# Mutating a minibinder against an MqsR family toxin

The target is a type II toxin-antitoxin system MqsR family toxin from Clostridiaceae.

Target sequence: MITGSWIEDPESVEAFLVEMKNRIQDSYENVKIIKRMRSEDKTFNFQVQYGLTHEIICKELLKLDISNYCYTDNDYDSKRGGVVWIFGQTLIYPGIYSYPEVYIKLKLNSKVICLSFHEKEYPLEYPYN

Starting binder: YVDLSELSPEEQEEYRQYFRQYLKNNYGRATDEQVELFMQFYQEHGEEDQRELRERGLDDEDVLLYQILEDIDAQ

A model of the two together, with the target as the first chain:
Amino acid sequence: MITGSWIEDPESVEAFLVEMKNRIQDSYENVKIIKRMRSEDKTFNFQVQYGLTHEIICKELLKLDISNYCYTDNDYDSKRGGVVWIFGQTLIYPGIYSYPEVYIKLKLNSKVICLSFHEKEYPLEYPYN
Amino acid sequence: YVDLSELSPEEQEEYRQYFRQYLKNNYGRATDEQVELFMQFYQEHGEEDQRELRERGLDDEDVLLYQILEDIDAQ
């Protein structure tokens, strides 16, 4: 079977962003940041490195727009299927002056599932920027 | 997957603290109720989920825990 990431049309990306932001605006508790217990947790390490609380991550997700969109992929780890949405964002926050470019991987169900929020490890491409 | 019902009480408590830490990392807090619910879903679904993951070549506990969280979120 052919697998790989793809680019969704702008209307689909905007629809995802609206639904994501609605959930976050209802409550920051609707954001779940997936953690790893056995392998390296890049998101946790990134949070420790920059002092990123759950609240700060929620606020950063609320800043995303279509210009931050990178690509969509299948959620290969899920038993329920679905897709993941990859965004990139330069972290601009008081007290942080390195301006890291953050790799953000998101999934939407009843909650906002943040599968990754850490510094990019490879160049990101922005089809709508 | 480990069948928690076959473990000593001390071993069960070690897994409870392991799952509590996992949930705390995901939610910022982990109430006793959340930990018990996670353990319940782990017991109910964990063996089958691990079996299916192994059939796909994905023998990774982090993926198993993610699938348990998906089951809870689907309620």

All structures and binding changes here were computed with a model, and none was measured.

## Helix 1 and the contacts around target Lys79

Round 1 put serine in place of Asn26 in the binder's helix 1 and was predicted to stabilize the complex. Asparagine had rested against target Ile34 and Lys35. Serine gave up that packing but kept a hydrogen bond to the Lys35 backbone and added a backbone-to-backbone bond with target Ile33, while binder Tyr22 settled against Lys35. The smaller side chain probably let the main chains approach each other. This became the current lead.

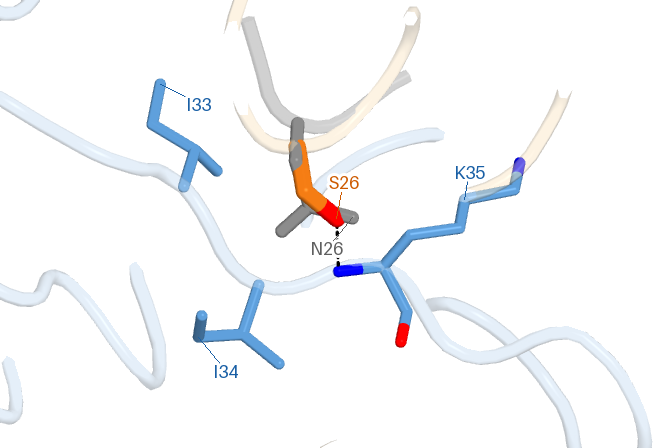
Serine (orange) in place of Asn26 (gray), with target Ile33, Ile34 and Lys35 in blue. These views use one predicted model apiece and draw its polar contacts as dashes; a bond that most other predictions lack is treated as absent in the text.

Round 2, isoleucine in place of Asp49 in helix 2, gave a poorer predicted binder and was dropped. Aspartate had formed a salt bridge with target Lys79, which isoleucine hardly reached. Binder Glu52 picked up a bridge to that lysine, but binder Glu70 lost contacts with target Ser78 and Lys79, so the compensation seemed incomplete.

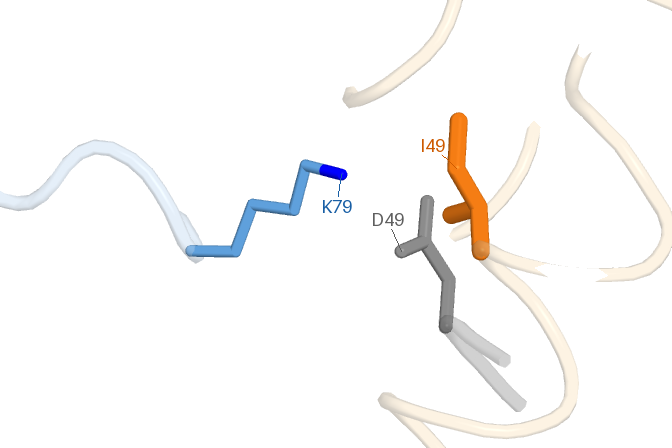
Isoleucine in place of Asp49, with target Lys79.

Round 3 combined lysine in place of Tyr22 with glycine in place of Asp71, and was expected to hurt badly. In the lead, Tyr22 lay against target Lys35 and Met37, while Asp71, in helix 3, bridged to target Lys79 and Arg80. The variant could not be placed reliably and was discarded. Lost aromatic packing, lost charge pairing or a helix loosened by glycine could each have contributed.

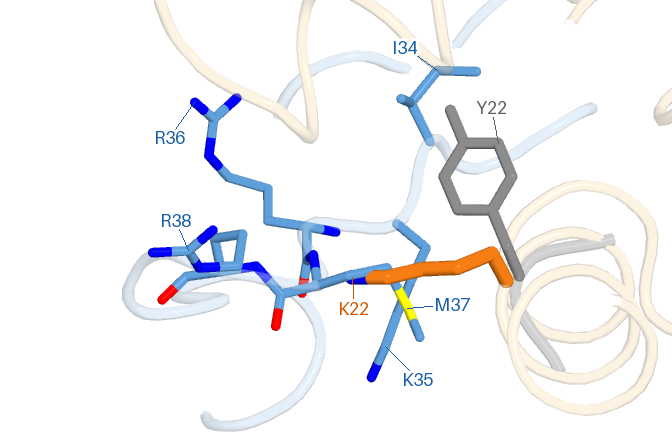
Lysine in place of Tyr22, overlaid on the earlier pose, with target residues Ile34 through Arg38.

Round 4 tried glutamine in place of His45, tryptophan in place of Asp49 and aspartate in place of Gln67, a set predicted to destabilize the complex. All three original residues sat near target Lys79, although His45 only grazed it, and Gln67 also bonded to the backbone of target Asp77. No dependable binding geometry emerged, and the lead stood. Removing a salt bridge while bringing an acid near Asp77 may have been unfavorable.

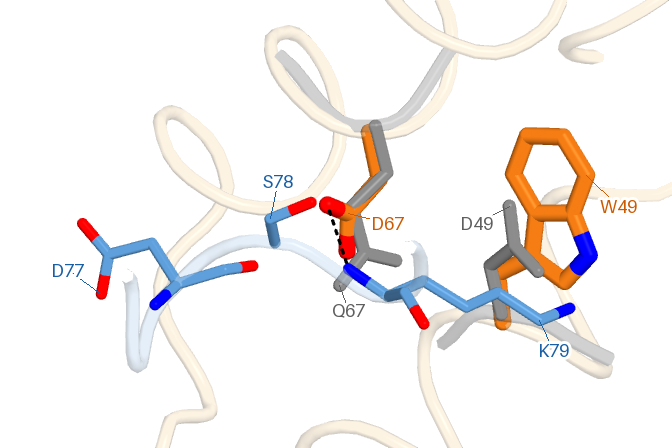
Aspartate in place of Gln67 and tryptophan in place of Asp49, with target Asp77, Ser78 and Lys79.

## The target loop from Lys35 to Ser39

Round 5 placed tyrosine at helix 3 in place of Asp62 and gave a much poorer predicted binder, which was set aside. Aspartate had paired with target Arg36 and hydrogen-bonded to the backbone of Met37, Arg38 and Ser39, as well as the Ser39 side chain. A compact carboxylate is well suited to gathering a loop's backbone NH groups. A bulky, neutral ring probably could not do that, though the variant's placement was too uncertain to tell.

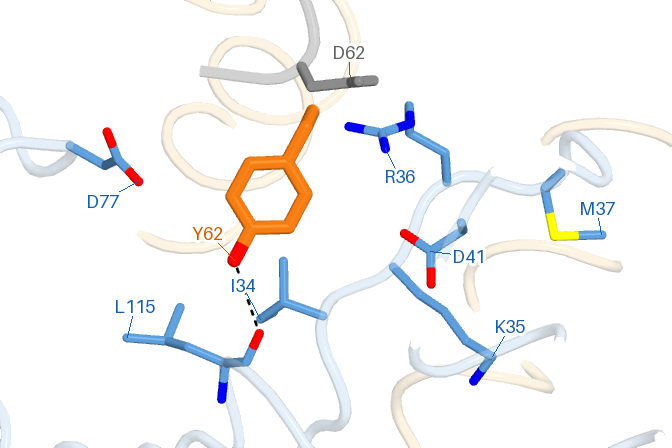
Tyrosine in place of Asp62, with target residues including Lys35, Arg36, Met37 and Asp77.

In round 6, phenylalanine in place of Asn25 in helix 1 was expected to help. Both residues leaned on target Lys35, but an aromatic ring offers a broader surface for the hydrocarbon part of lysine, which may explain the gain. Binder Leu65 also came into contact with target Met37. Phe25 joined Ser26 in the current lead.

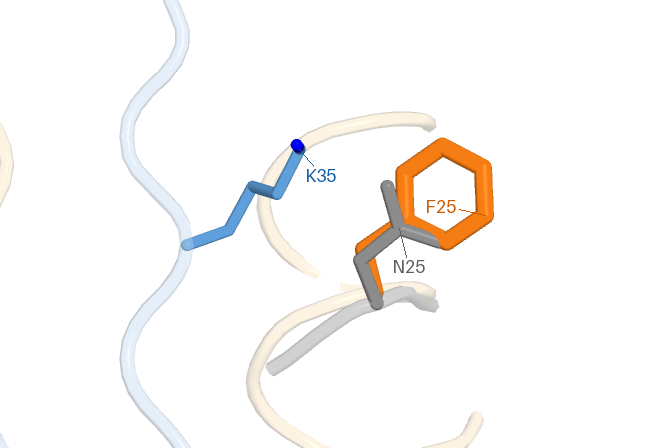
Phenylalanine in place of Asn25, with target Lys35.

## Helices 2 and 3

Round 7 used glutamate in place of Asp71 and was predicted to destabilize the complex severely. Aspartate had made salt bridges with target Lys79 and Arg80, whereas the variant had no trustworthy docked structure. Since the charge was unchanged, side-chain length or geometry apparently mattered here. Aspartate stayed.

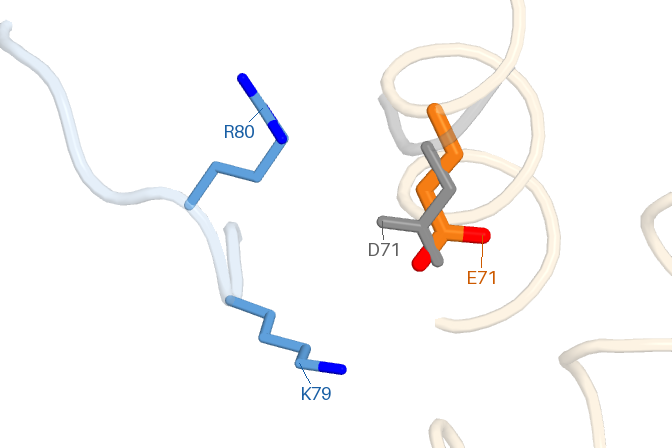
Glutamate in place of Asp71, with target Lys79 and Arg80.

Tyrosine in place of Leu69, the helix 3 mutation of round 8, made a far poorer predicted binder and was not kept. Leucine had only brushed target Ile34, and tyrosine only brushed target Lys32. Binder Tyr66 lost its packing against target Asp75, but these small contact changes do not explain so large a setback.

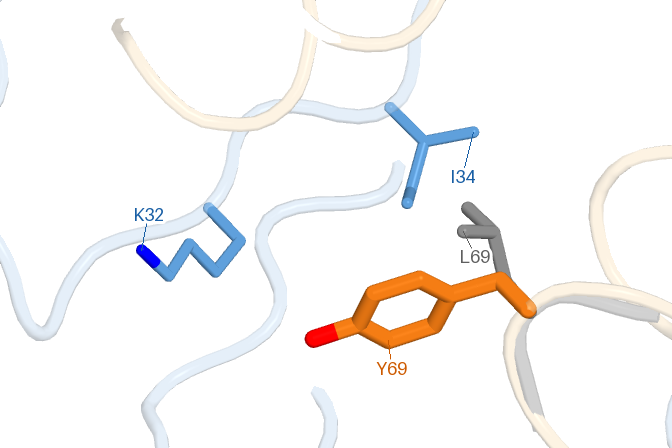
Tyrosine in place of Leu69, with target Lys32 and Ile34.

Round 9 put valine in place of Arg56 in helix 2 and was expected to hurt greatly. Arginine had hydrogen-bonded to the backbone of target Tyr76. Valine has neither the reach nor a side-chain donor, and its branched shape suits helices less well. Either problem could have mattered, but the model found no convincing placement. The lead kept arginine.

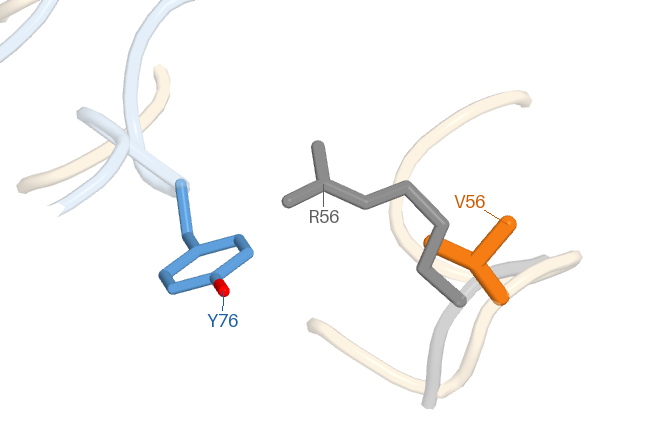
Valine in place of Arg56, overlaid on the earlier pose, with target Tyr76.

Round 10 brought isoleucine in place of Asp49, asparagine in place of Gln67 and glutamate in place of Ala74, together giving a better predicted binder. Ile49 touched target Lys79 without the old salt bridge. Asn67 kept the bond to the backbone of target Asp77 and added one to that of Lys79. Where alanine had met only target Arg80, Glu74 also reached target Asn109 and Ser110, hydrogen-bonding to both. Binder Arg56 moved its bond from the backbone of target Tyr76 to that of Lys79.

Because Ile49 alone had been unfavorable, the new polar contacts may have outweighed its cost, but no single mutation can take the credit. All three entered the current lead.

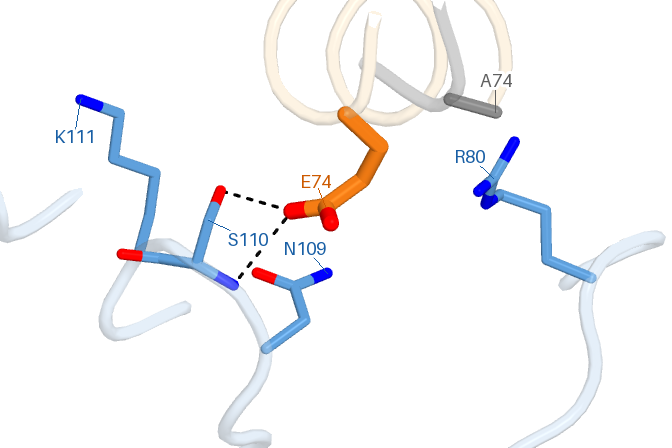
Glutamate in place of Ala74, with target Arg80, Asn109, Ser110 and Lys111.

## The binder's loops

Round 11 tested lysine in place of Arg29, leucine in place of His45 and arginine in place of Leu58, and left predicted binding about the same. Lys29 formed a salt bridge with target Glu29, where arginine had made no lasting contact. Position 58 went from packing against target Asp77 to pairing with its charge and leaning on target Tyr76, while neither residue at 45 engaged the target steadily. Binder Asp73 lost its bridge to target Lys32, perhaps offsetting the gains. The lead was unchanged.

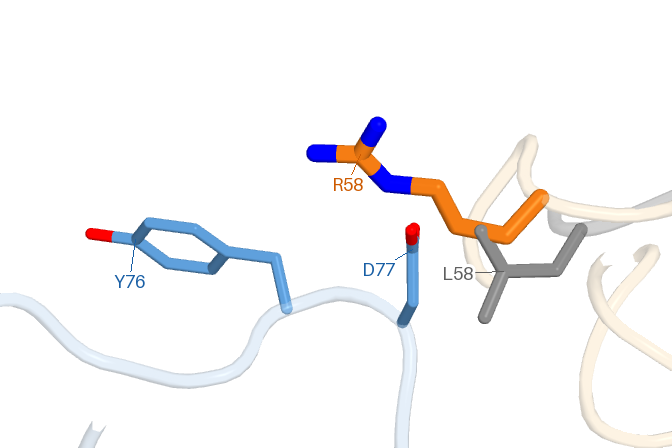
Arginine in place of Leu58, with target Tyr76 and Asp77.

Round 12 took glutamine in place of Glu6, again with lysine in place of Arg29 and arginine in place of Leu58, and was predicted to destabilize the complex. Both new salt bridges returned, and position 6 had no steady target contact before or after. However, binder Glu61 lost its bridge to target Arg38, and binder Asp62 lost its bond to that residue's backbone. Those losses may have outweighed the added charge pairs, and the set was dropped.

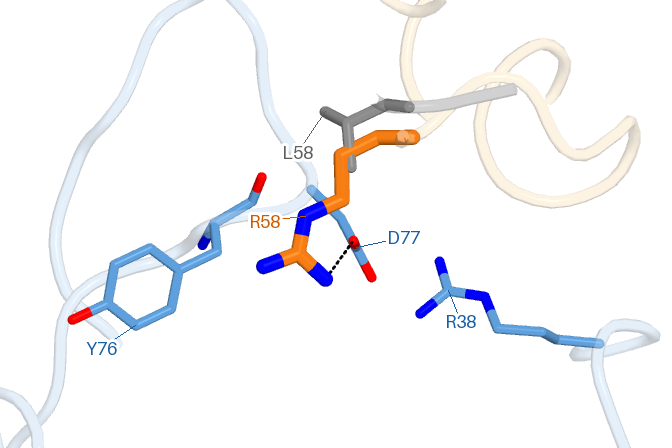
Arginine in place of Leu58, with target Arg38, Tyr76 and Asp77.

With threonine in place of Leu58, round 13 produced a much poorer predicted binder. The shorter side chain gave up leucine's contact with target Asp77, and binder Glu61 and Asp62 lost the same interactions with target Arg38 as in round 12. Leucine, which was retained, may help position the start of helix 3, although round 11 had replaced it without those losses.

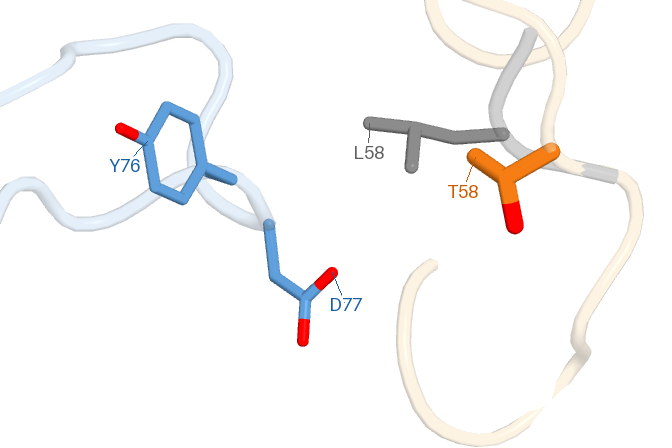
Threonine in place of Leu58, with target Tyr76 and Asp77.

## The target strands around Lys32 and Ile113

Round 14 paired tyrosine in place of Phe25 with aspartate in place of Tyr27, and was predicted to stabilize the complex. Tyr25 kept the ring's contacts with target Lys35 and Phe44. Asp27 turned a hydrogen bond with target Lys32 into a salt bridge, and its backbone bonded to target His54. Binder Arg29 also gained a bridge to target Glu29. Better charge matching is a plausible reason, though neither helix 1 mutation was tested alone. Both passed into the current lead.

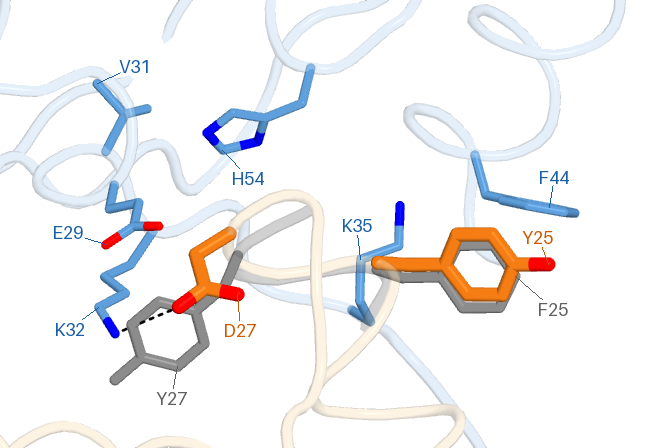
Aspartate in place of Tyr27 and tyrosine in place of Phe25, with target residues including Glu29, Lys32, Lys35, Phe44 and His54.

In round 15, leucine in place of Tyr66 and alanine in place of Glu74 were expected to hurt badly. From helix 3, Tyr66 had contacted target Ile34, Asp75, Asp77, Ser78, Ile113 and Leu115, with a hydrogen bond to Asp75. Leucine lacks the ring and hydroxyl that suit this mixed surface, and alanine cannot make glutamate's side-chain bonds to target Ser110. The variant had no reliable placement and was discarded.

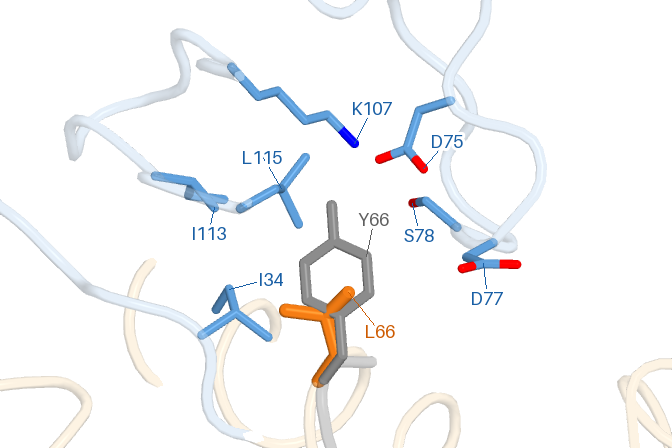
Leucine in place of Tyr66, overlaid on the earlier pose, with target residues including Ile34, Asp75, Ile113 and Leu115.

Round 16 repeated leucine in place of Tyr66 alongside asparagine in place of Glu74, and gave a far poorer predicted binder. Leu66 retained only target Leu115, and Asn74 scarcely reached target Arg80. The binder shifted, losing the packing of its Tyr25 and the main-chain pairing of its Ser26 with target Ile33. Losing Tyr66 is a likely cause in both rounds, but position 74 changed each time too. Neither mutation was kept.

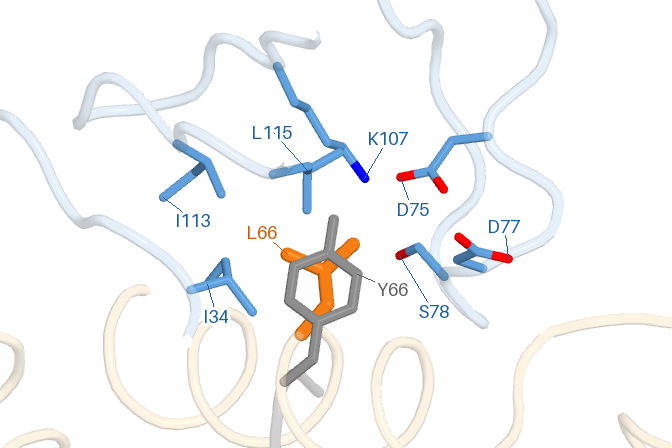
Leucine in place of Tyr66, with target residues including Ile34, Asp75, Ser78 and Leu115.

Round 17 introduced tryptophan in place of Ser26, phenylalanine in place of Leu65 and tryptophan in place of Asp73, and was predicted to destabilize the complex greatly. Trp26 lay against target Lys32 and Ile34 but lost serine's bonds to target Ile33 and His54. Phe65 lost leucine's faint contact with target Met37. Trp73 spread over target Lys32, Ile34, Lys111 and Ile113 at the cost of the Lys32 salt bridge. The binder moved and shed other helix 1 contacts, suggesting that the added bulk did not fit. The lead stood.

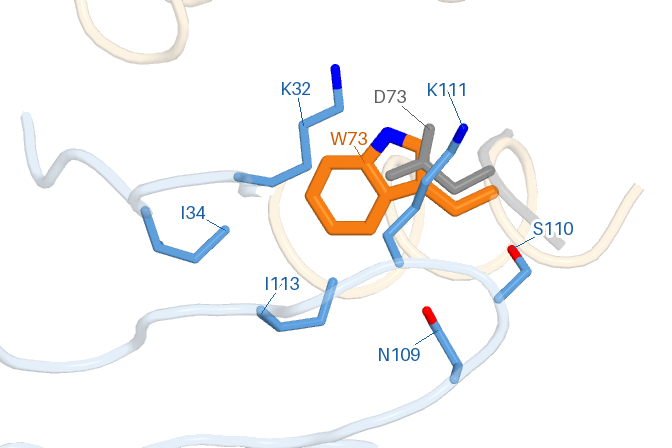
Tryptophan in place of Asp73, with target residues including Lys32, Ile34, Lys111 and Ile113.

## The interface as a whole

The best design came from round 14 and was a far better predicted binder than the start. It carried Tyr25, Ser26, Asp27, Ile49, Asn67 and Glu74.

Final binder: YVDLSELSPEEQEEYRQYFRQYLKYSDGRATDEQVELFMQFYQEHGEEIQRELRERGLDDEDVLLYNILEDIDEQ

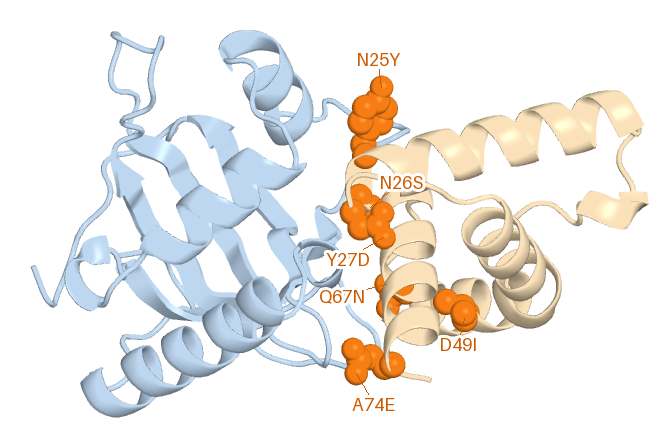
The final complex, with the target in pale blue, the binder in pale orange and the side chains that differ from the start as orange spheres.

The predictions favored an acidic helix 3 built around Tyr66, whose ring and hydroxyl matched a partly nonpolar, partly polar target patch. They preferred aspartate at 62 for the backbone of target Met37 to Ser39, and aspartate at 71 for target Lys79 and Arg80. The preferred combination also had a short amide at 67 and glutamate at 74 to bond with target loops, supported by a long donor at Arg56 and by Leu58 against target Asp77.

On helix 1, the model favored an aromatic residue at 25 against target Lys35, a small residue at 26 that allowed backbone pairing with target Ile33 and, alongside Tyr25, an acid at 27 facing target Lys32. It disfavored lengthening Asp71, putting a ring at 62 or 69, shortening 56 or 58, and combinations that removed Tyr22 or Tyr66 or crowded 26 and 73 with tryptophan. Extra salt bridges from the binder's loops brought no predicted gain in the rounds where established ones were lost.